The target is a DUF4313 domain-containing protein from Ruminococcus gnavus.

Target sequence: MTNRRILDYNWEYGTEKIMIHVGKYESGGLYIGMLCEIDGNLEFFSDLTKNIPGYELAYNEAYITYDFRKSNLAFIERYKLGVLKPAYARSGFCTYPMVAFDLKRLAELDPEGTKQFAQQVGIELG

Starting nanobody, numbered sequentially along its chain: EVQLVESGGGVVQPGGSLRLSCVASRIILVGFRAAWYRQTPGNQRDWLATILGISRADYADSVKGRFTVSRDNAKNTVYLQMNSLRPEDTALYYCRDENLEYWGQGTLVTVSS

Co-folded model of the target and the binder:
């Protein structure tokens, strides 16, 4: 049974019950995605972050995916997941905003995933 | 370290079957999109199939009807069942976590008479 908290994600198709998942991209950066529950099973709903090579990020920083960007930023603000930074990445024809995430807050929402991430990057959640 | 380890490759005659396994360590595949790719020398890796959920999967046209993906959440394992194998299926087969972007090391499948 998962310890993840259920949150409301509002987007153009209505409202979905989702849980966040915190992980680490192979390249080293912070991953945050969204899962839903279907018939007692976790299933992938959507990514929140986007892995964009060629940029240096602090351990708690990540770019926000272009798809559903307005909904994603509103979700981040609503649940106090982090702070929008005045920095962007460019990839192809898209521009991706950066958020500095609050790992203590993420740990309240996905305790196990955030703990794993912290161990993998060598930080302590205080 | 996070690892994806493929196994089950080998030599098989045309028309034969193989089942590949991909075991993940230090990440949870439950709820994630896992995928299978293959690569021949001198070419890019070709996407074959993606597991989207318990009963949902997408397949490349070249393998639809012959290949089936599945998962066992208790074993943190995904599978690729390959039936009606052809010589052109000879390749190095890779498992990938599509969300976190980890690749396995690959397992070799050779289809020859």
């Amino acid at each position: 049974m998962t310890n993840r908290r259920i949150l409301d994600y509002n987007w153009e198709y209505g409202t979905e019950k989702i849980m966040i998942h915190v992980g680490k991209y192979e390249s080293g950066g912070l991953y945050i995605g969204m899962l839903c529950e279907i018939d007692g099973n976790l299933e992938f709903f959507s990514d929140l972050t986007k892995n964009i090579p060629g940029y240096e990020l602090a351990y708690n920083e990540a770019y926000i995916t272009y798809d559903f960007r307005k909904s994603n930023l509103a979700f981040i603000e609503r649940y106090k997941l982090g702070v929008l930074k005045p920095a962007y990445a460019r990839s192809g024809f898209c521009t991706y905003p950066m958020v500095a995430f609050d790992l203590k807050r993420l740990a309240e929402l996905d305790p196990e995933g955030t703990k794993q991430f912290a161990q993998q990057v060598g930080i302590e959640l205080g | 370290e996070v690892q994806l380890v493929e196994s089950g490759g080998g030599v098989v005659q045309p028309g034969g079957s193989l089942r590949l396994s991909c075991v993940a360590s230090r990440i949870i595949l439950v709820g994630f999109r896992a995928a299978w790719y293959r690569q021949t020398p001198g070419n890019q890796r070709d996407w074959l199939a993606t597991i989207l959920g318990i009963s949902r999967a997408d397949y490349a046209d070249s393998v639809k009807g012959r290949f089936t993906v599945s998962r066992d959440n208790a074993k943190n394992t995904v599978y690729l069942q390959m039936n009606s194998l052809r010589p052109e299926d000879t390749a190095l087969y890779y498992c990938r976590d599509e969300n976190l972007e980890y690749w396995g090391q690959g397992t070799l499948v050779t289809v020859s008479s």

Every structure and outcome here is a computed prediction, not a measurement.

## Step 1: CDR1 and CDR2

What happens when the binder takes G to D at position 31 and R to Y at position 56? The pair is strongly disfavored by the calculation. Binder G31 had a backbone hydrogen bond with target F44, while R56 had no steady contact. The variant cannot be placed reliably, so contacts cannot show which edit is responsible. Neither is kept.

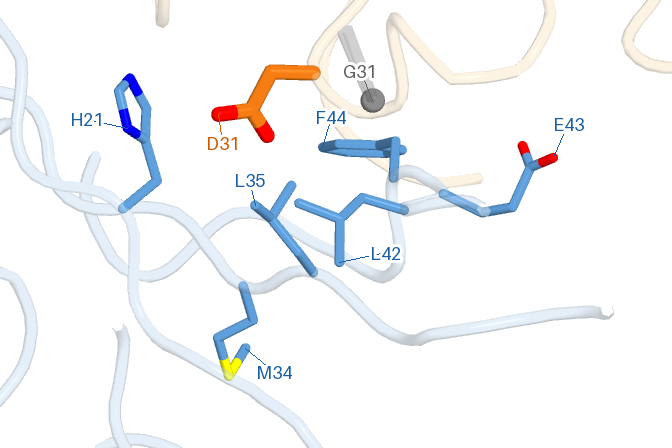
G to D at position 31 near target H21, L35 and F44, with the old side chain gray, the new one orange and target residues blue. Each close-up shows one of several predicted models, with close polar atoms joined by dashes; the description keeps to bonds found in a majority of the models.

## Step 2: Two polar residues

Does G to N at position 31 work alongside Y to D at position 102 in CDR3? The predicted effect is strongly negative. Binder Y102 lay against target Y25 and E26 and hydrogen-bonded with K24 and Y25. Aspartate holds none of these contacts. The pose changes, and binder N31 only grazes the target around F44. The starting design stays.

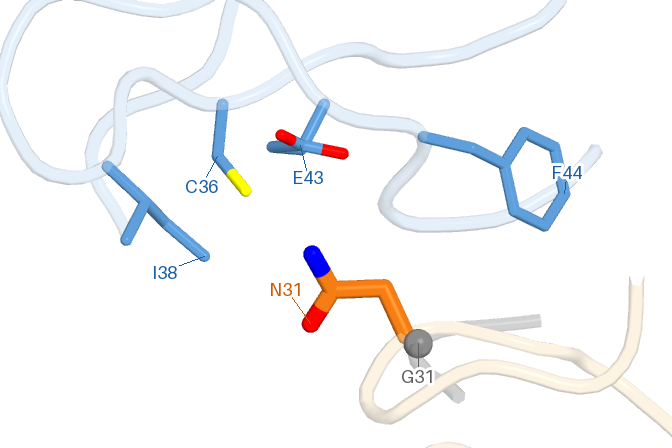
G to N at position 31 near target I38, E43 and F44, with the old binder laid onto the new pose.

## Step 3: Position 30

Does V to S at position 30 in CDR1 matter? The predicted effect is neutral. The valine only brushed target L42, so there was probably little to lose. Serine finds no steady partner, and binder F32 loses its packing on target Y31. The edit is not kept.

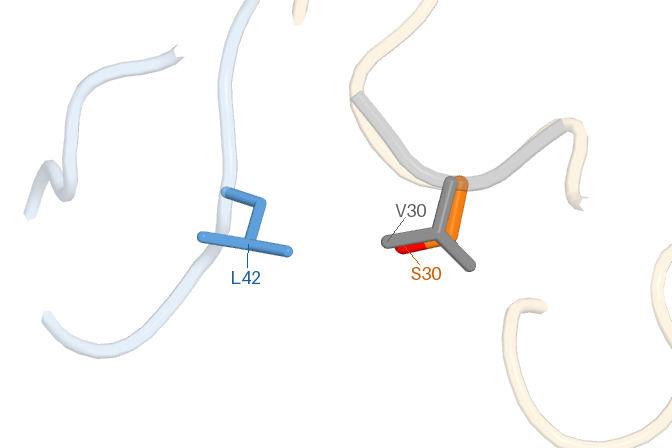
V to S at position 30 beside target L42.

## Step 4: CDR1 and CDR3

How does the binder fare with G to Y at position 31, R to K at position 33 and N to T at position 99? The combination is computed to be favorable.

Binder Y31 trades glycine's backbone bond for packing against target H21, L35 and L42, a largely nonpolar patch that suits a ring. Binder K33 still rests on target F44 and adds a salt bridge to D47. Binder T99 keeps asparagine's packing on target Y31, but loses F44 and the hydrogen bonds to target Y31 and D47. No edit can be credited alone, and all three enter the best design so far.

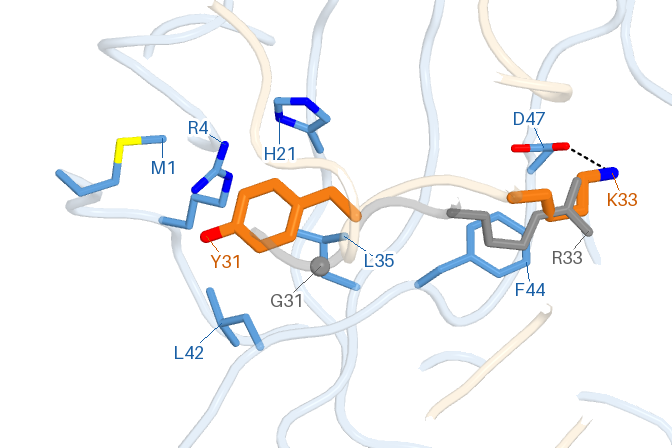
G to Y at position 31 and R to K at position 33, with target H21, L35, L42, F44 and D47.

## Step 5: Neighboring rings

What follows from Y to F at position 31 with F to H at position 32? The calculation disfavors the pair. Binder F31 keeps target L35 and L42 but loses H21. Binder H32 hydrogen-bonds to target H21, replacing phenylalanine's packing on target H21 and Y31. With both rings no longer packing on H21, one bond may be too little compensation. Both edits are dropped.

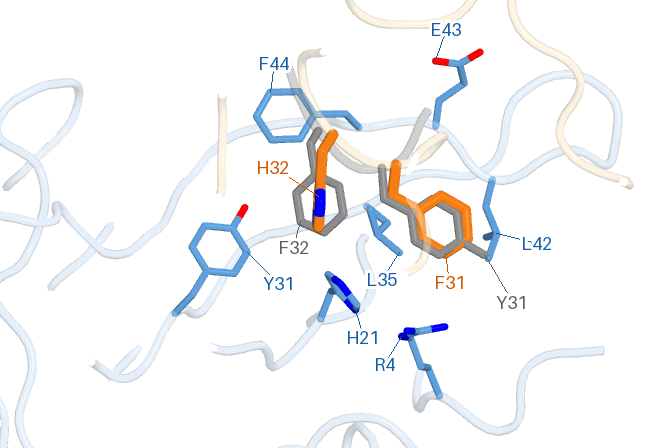
Y to F at position 31 and F to H at position 32, with target H21, Y31, L35 and L42.

## Step 6: Along CDR1

Can CDR1 take I to D at position 28, Y to L at position 31 and K to R at position 33? The calculation neither favors nor disfavors the set. Binder D28 loses isoleucine's contact with target M1, and binder L31 keeps target L35 and L42 without H21. Arginine repeats lysine's contacts with target F44 and D47, suggesting that either long, positive side chain fits. Nothing is carried forward.

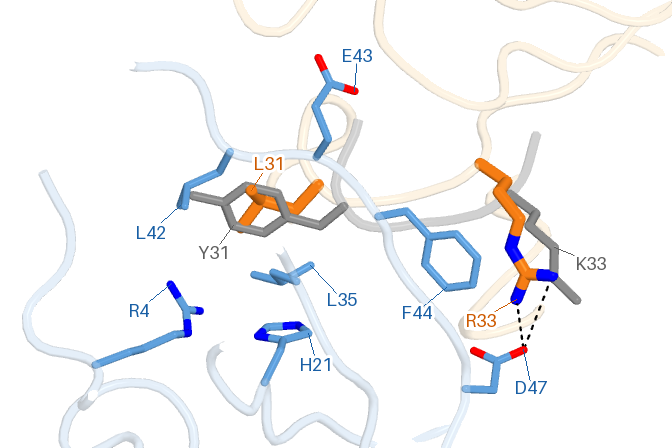
Y to L at position 31 and K to R at position 33, with target L35, L42, F44 and D47.

## Step 7: Leucines and aromatics

What about F to L at position 32, L to Y at position 100 and Y to L at position 102? Together they are computed to be strongly unfavorable.

Binder L32 leaves target H21 and Y31 and merely brushes F44. Binder Y100 keeps target Y31 and the backbone bond to E26, and reaches H21 and G23, but loses Y25. Binder L102 retains only target E26, losing Y25 and the bond to K24's backbone. Uncovering target Y25 may be part of the cost. The set is discarded.

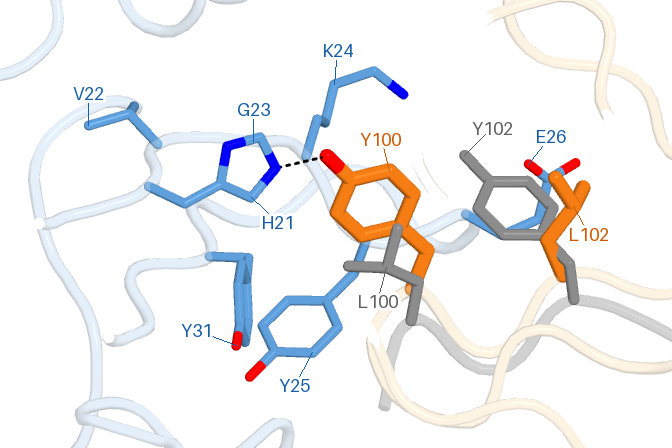
L to Y at position 100 and Y to L at position 102, with target H21, K24, Y25, E26 and Y31.

## Step 8: A charge at 102

What does Y to K at position 102 do alone? Its predicted effect is strongly negative. Lysine forms a salt bridge with target E26 but gives up the packing on Y25 and the bond to K24's backbone. An exposed charge pair pays to shed water and probably cannot replace those contacts. Tyrosine stays.

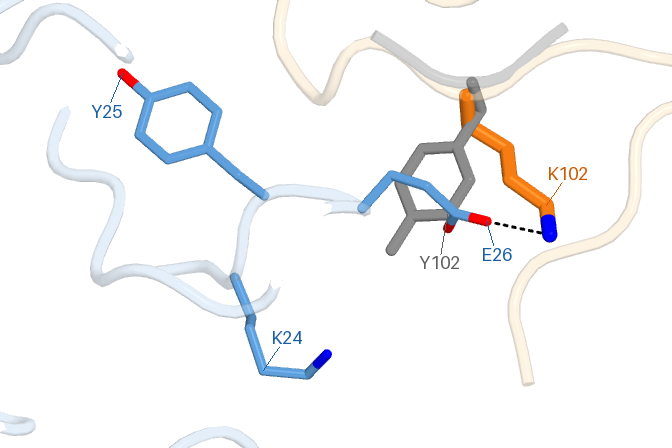
Y to K at position 102, with target K24, Y25 and E26.

## Step 9: Histidine at 102

Can a smaller ring serve, through Y to H at position 102? This edit is strongly disfavored by the calculation. Histidine keeps the bond to target K24's backbone and adds one to E26, while binder R71 gains a salt bridge with target E43. Yet packing on target Y25 disappears, as with every replacement so far, suggesting that this contact matters most. The edit is dropped.

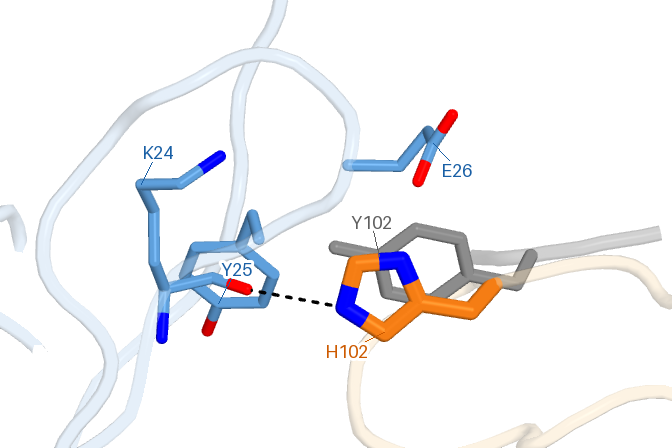
Y to H at position 102, with target K24, Y25 and E26.

## Step 10: Arginines and an alanine

What comes of Y to R at position 31, I to A at position 54 and Y to R at position 102? The trio is computed to be strongly unfavorable. It replaces both of these packed tyrosines and shortens the CDR2 side chain that lay on target E43. No dependable pose emerges to show the cause, and none is kept.

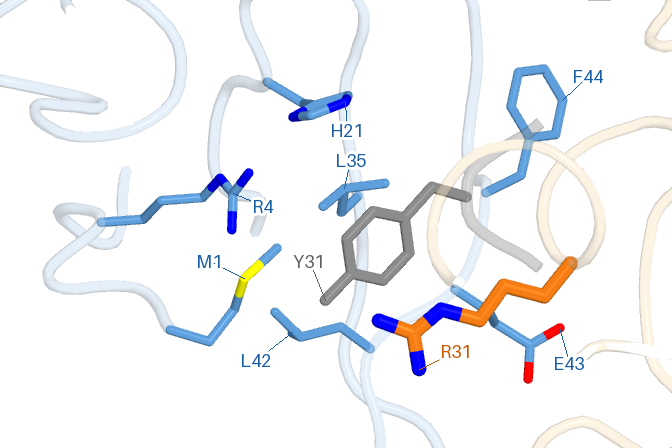
Y to R at position 31 near target H21, L35 and L42, with the variant laid onto the earlier design's pose.

## Step 11: Branched side chains

How do I to V at position 28 and T to I at position 99 fare? Their predicted effect is negative. Binder V28 loses target M1, while binder I99 adds target F44 to its packing on target Y31. The pose shifts: binder Y31 leaves target L35 and L42, and binder F32 loses target H21 and gains L42. Extra bulk at 99 may displace CDR1, though the edits are not tested separately. Both are dropped.

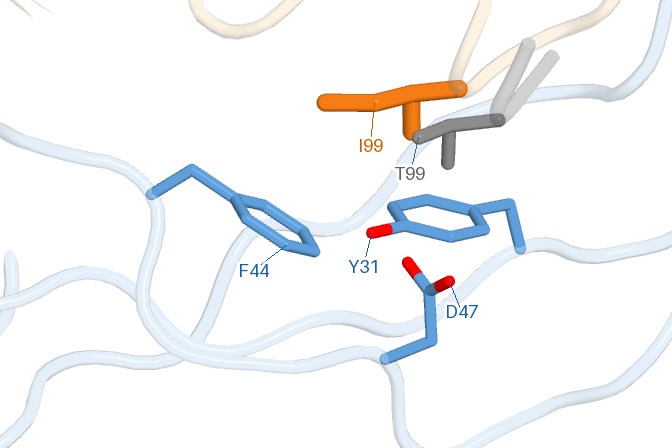
T to I at position 99, with target Y31, F44 and D47.

## Step 12: Two serines

What happens with V to S at position 30 and I to S at position 54? The calculation favors the pair. Binder position 30 keeps the backbone bond it now has with target F44. Binder S54 replaces isoleucine's packing on target E43 with backbone and side-chain hydrogen bonds, and framework R71 gains a salt bridge to E43.

Polar partners suit a glutamate, and S30 alone was neutral in an earlier design, so S54 plausibly matters more, though it is never isolated. Both join the best design so far.

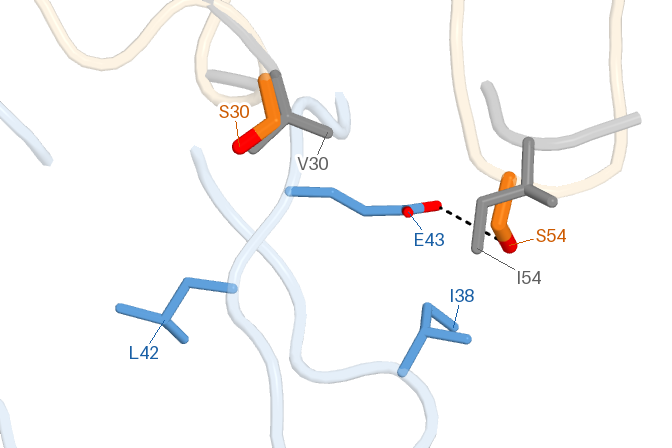
V to S at position 30 and I to S at position 54, with target I38, L42 and E43.

## Step 13: All three loops

Does the binder accept Y to K at position 31, L to N at position 52 and L to I at position 100? The predicted effect is strongly negative. Binder Y31 covered target H21, L35 and L42, binder L52 grazed target F44, and binder L100 packed on target Y25 and Y31. The variant has no reliable pose, as with the other sets placing a charge at 31, but the cause remains open. All three are discarded.

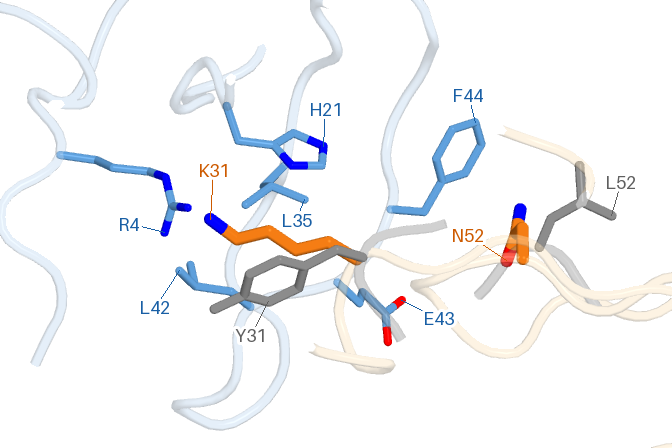
Y to K at position 31 and L to N at position 52 near target L35, L42 and F44, with the variant laid onto the earlier design's pose.

## Step 14: Position 32

What does F to H at position 32 do by itself? It is computed to be favorable. As in step 5, packing on target H21 and Y31 gives way to a hydrogen bond with H21. This time binder Y31 still packs on that histidine, which may explain the difference, although the two serines are also new. H32 enters the best design so far.

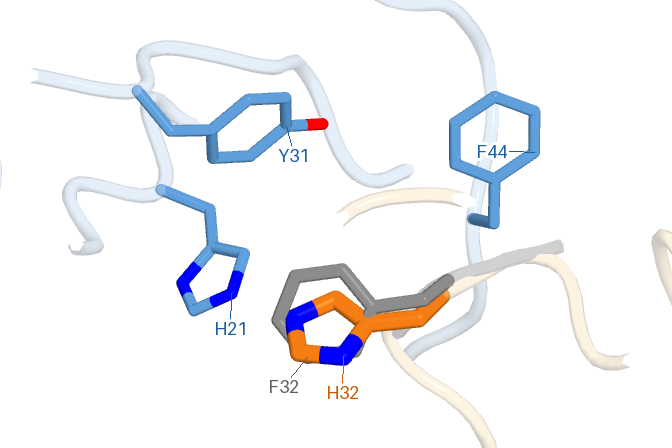
F to H at position 32, with target H21, Y31 and F44.

## Step 15: Glycine and lysine

How does S to G at position 54 combine with T to K at position 99? The calculation strongly disfavors them. Glycine keeps only the backbone bond to target E43. Binder K99 adds packing on target F44 and a salt bridge with D47, but binder K33 loses its own bridge, suggesting that the lysines compete. Binder L100 also loses target Y25, while binder H32 gains packing on target H21. Neither edit stays.

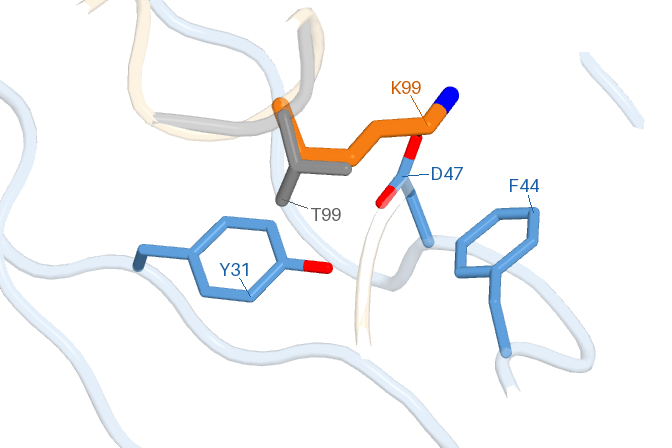
T to K at position 99, with target Y31, F44 and D47.

## Step 16: Position 53

What does G to N at position 53 in CDR2 change? The predicted effect is about neutral. Glycine only skimmed target E43, whereas asparagine packs against both E43 and I38. The contacts do not explain why this brings no gain, and glycine stays.

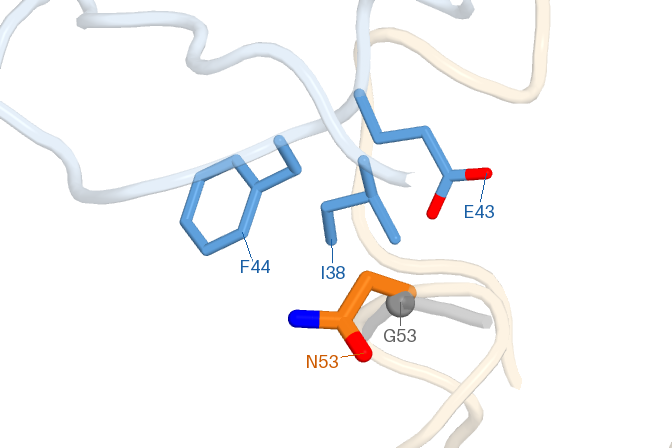
G to N at position 53, with target I38, E43 and F44.

## The final design

The best design overall carries S30, Y31, H32, K33, S54 and T99 from steps 4, 12 and 14. It is strongly favored over the start by the calculation, with a confidently predicted interface.

Final sequence: EVQLVESGGGVVQPGGSLRLSCVASRIILSYHKAAWYRQTPGNQRDWLATILGSSRADYADSVKGRFTVSRDNAKNTVYLQMNSLRPEDTALYYCRDETLEYWGQGTLVTVSS

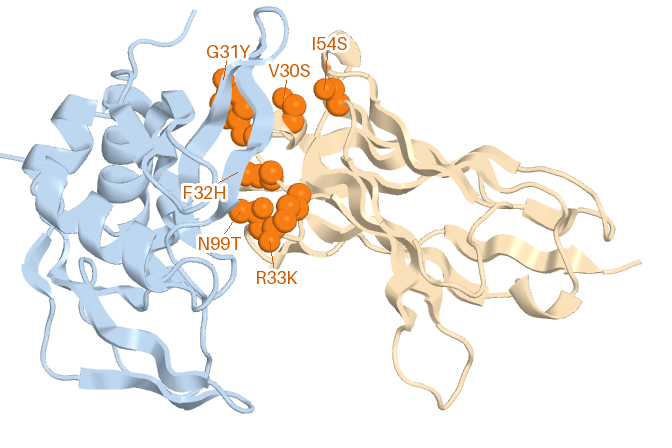
The final complex, with the target pale blue, the binder pale orange and side chains that differ from the start as orange spheres.

## What the target wants

In CDR1, the predictions favor an uncharged, bulky side chain at 31, such as tyrosine, covering target H21, L35 and L42. Beside that tyrosine they favor histidine at 32, bonding to target H21, and a long, positive side chain at 33, spanning target F44 and D47. Binder S30 and R56 hold target F44's backbone, while a small polar residue at 54 joins R71 around target E43.

In CDR3, the clearest preference is tyrosine at 102, packed on target Y25 and bonded to K24's backbone. It is supported by binder L100 on target Y25 and Y31, binder E101 on target N51, and a compact threonine at 99.

The predictions argue against replacing binder Y102, even for a new salt bridge or hydrogen bond. Less certainly, since those edits came in groups, they also disfavor a charge at 31 and a larger side chain at 99.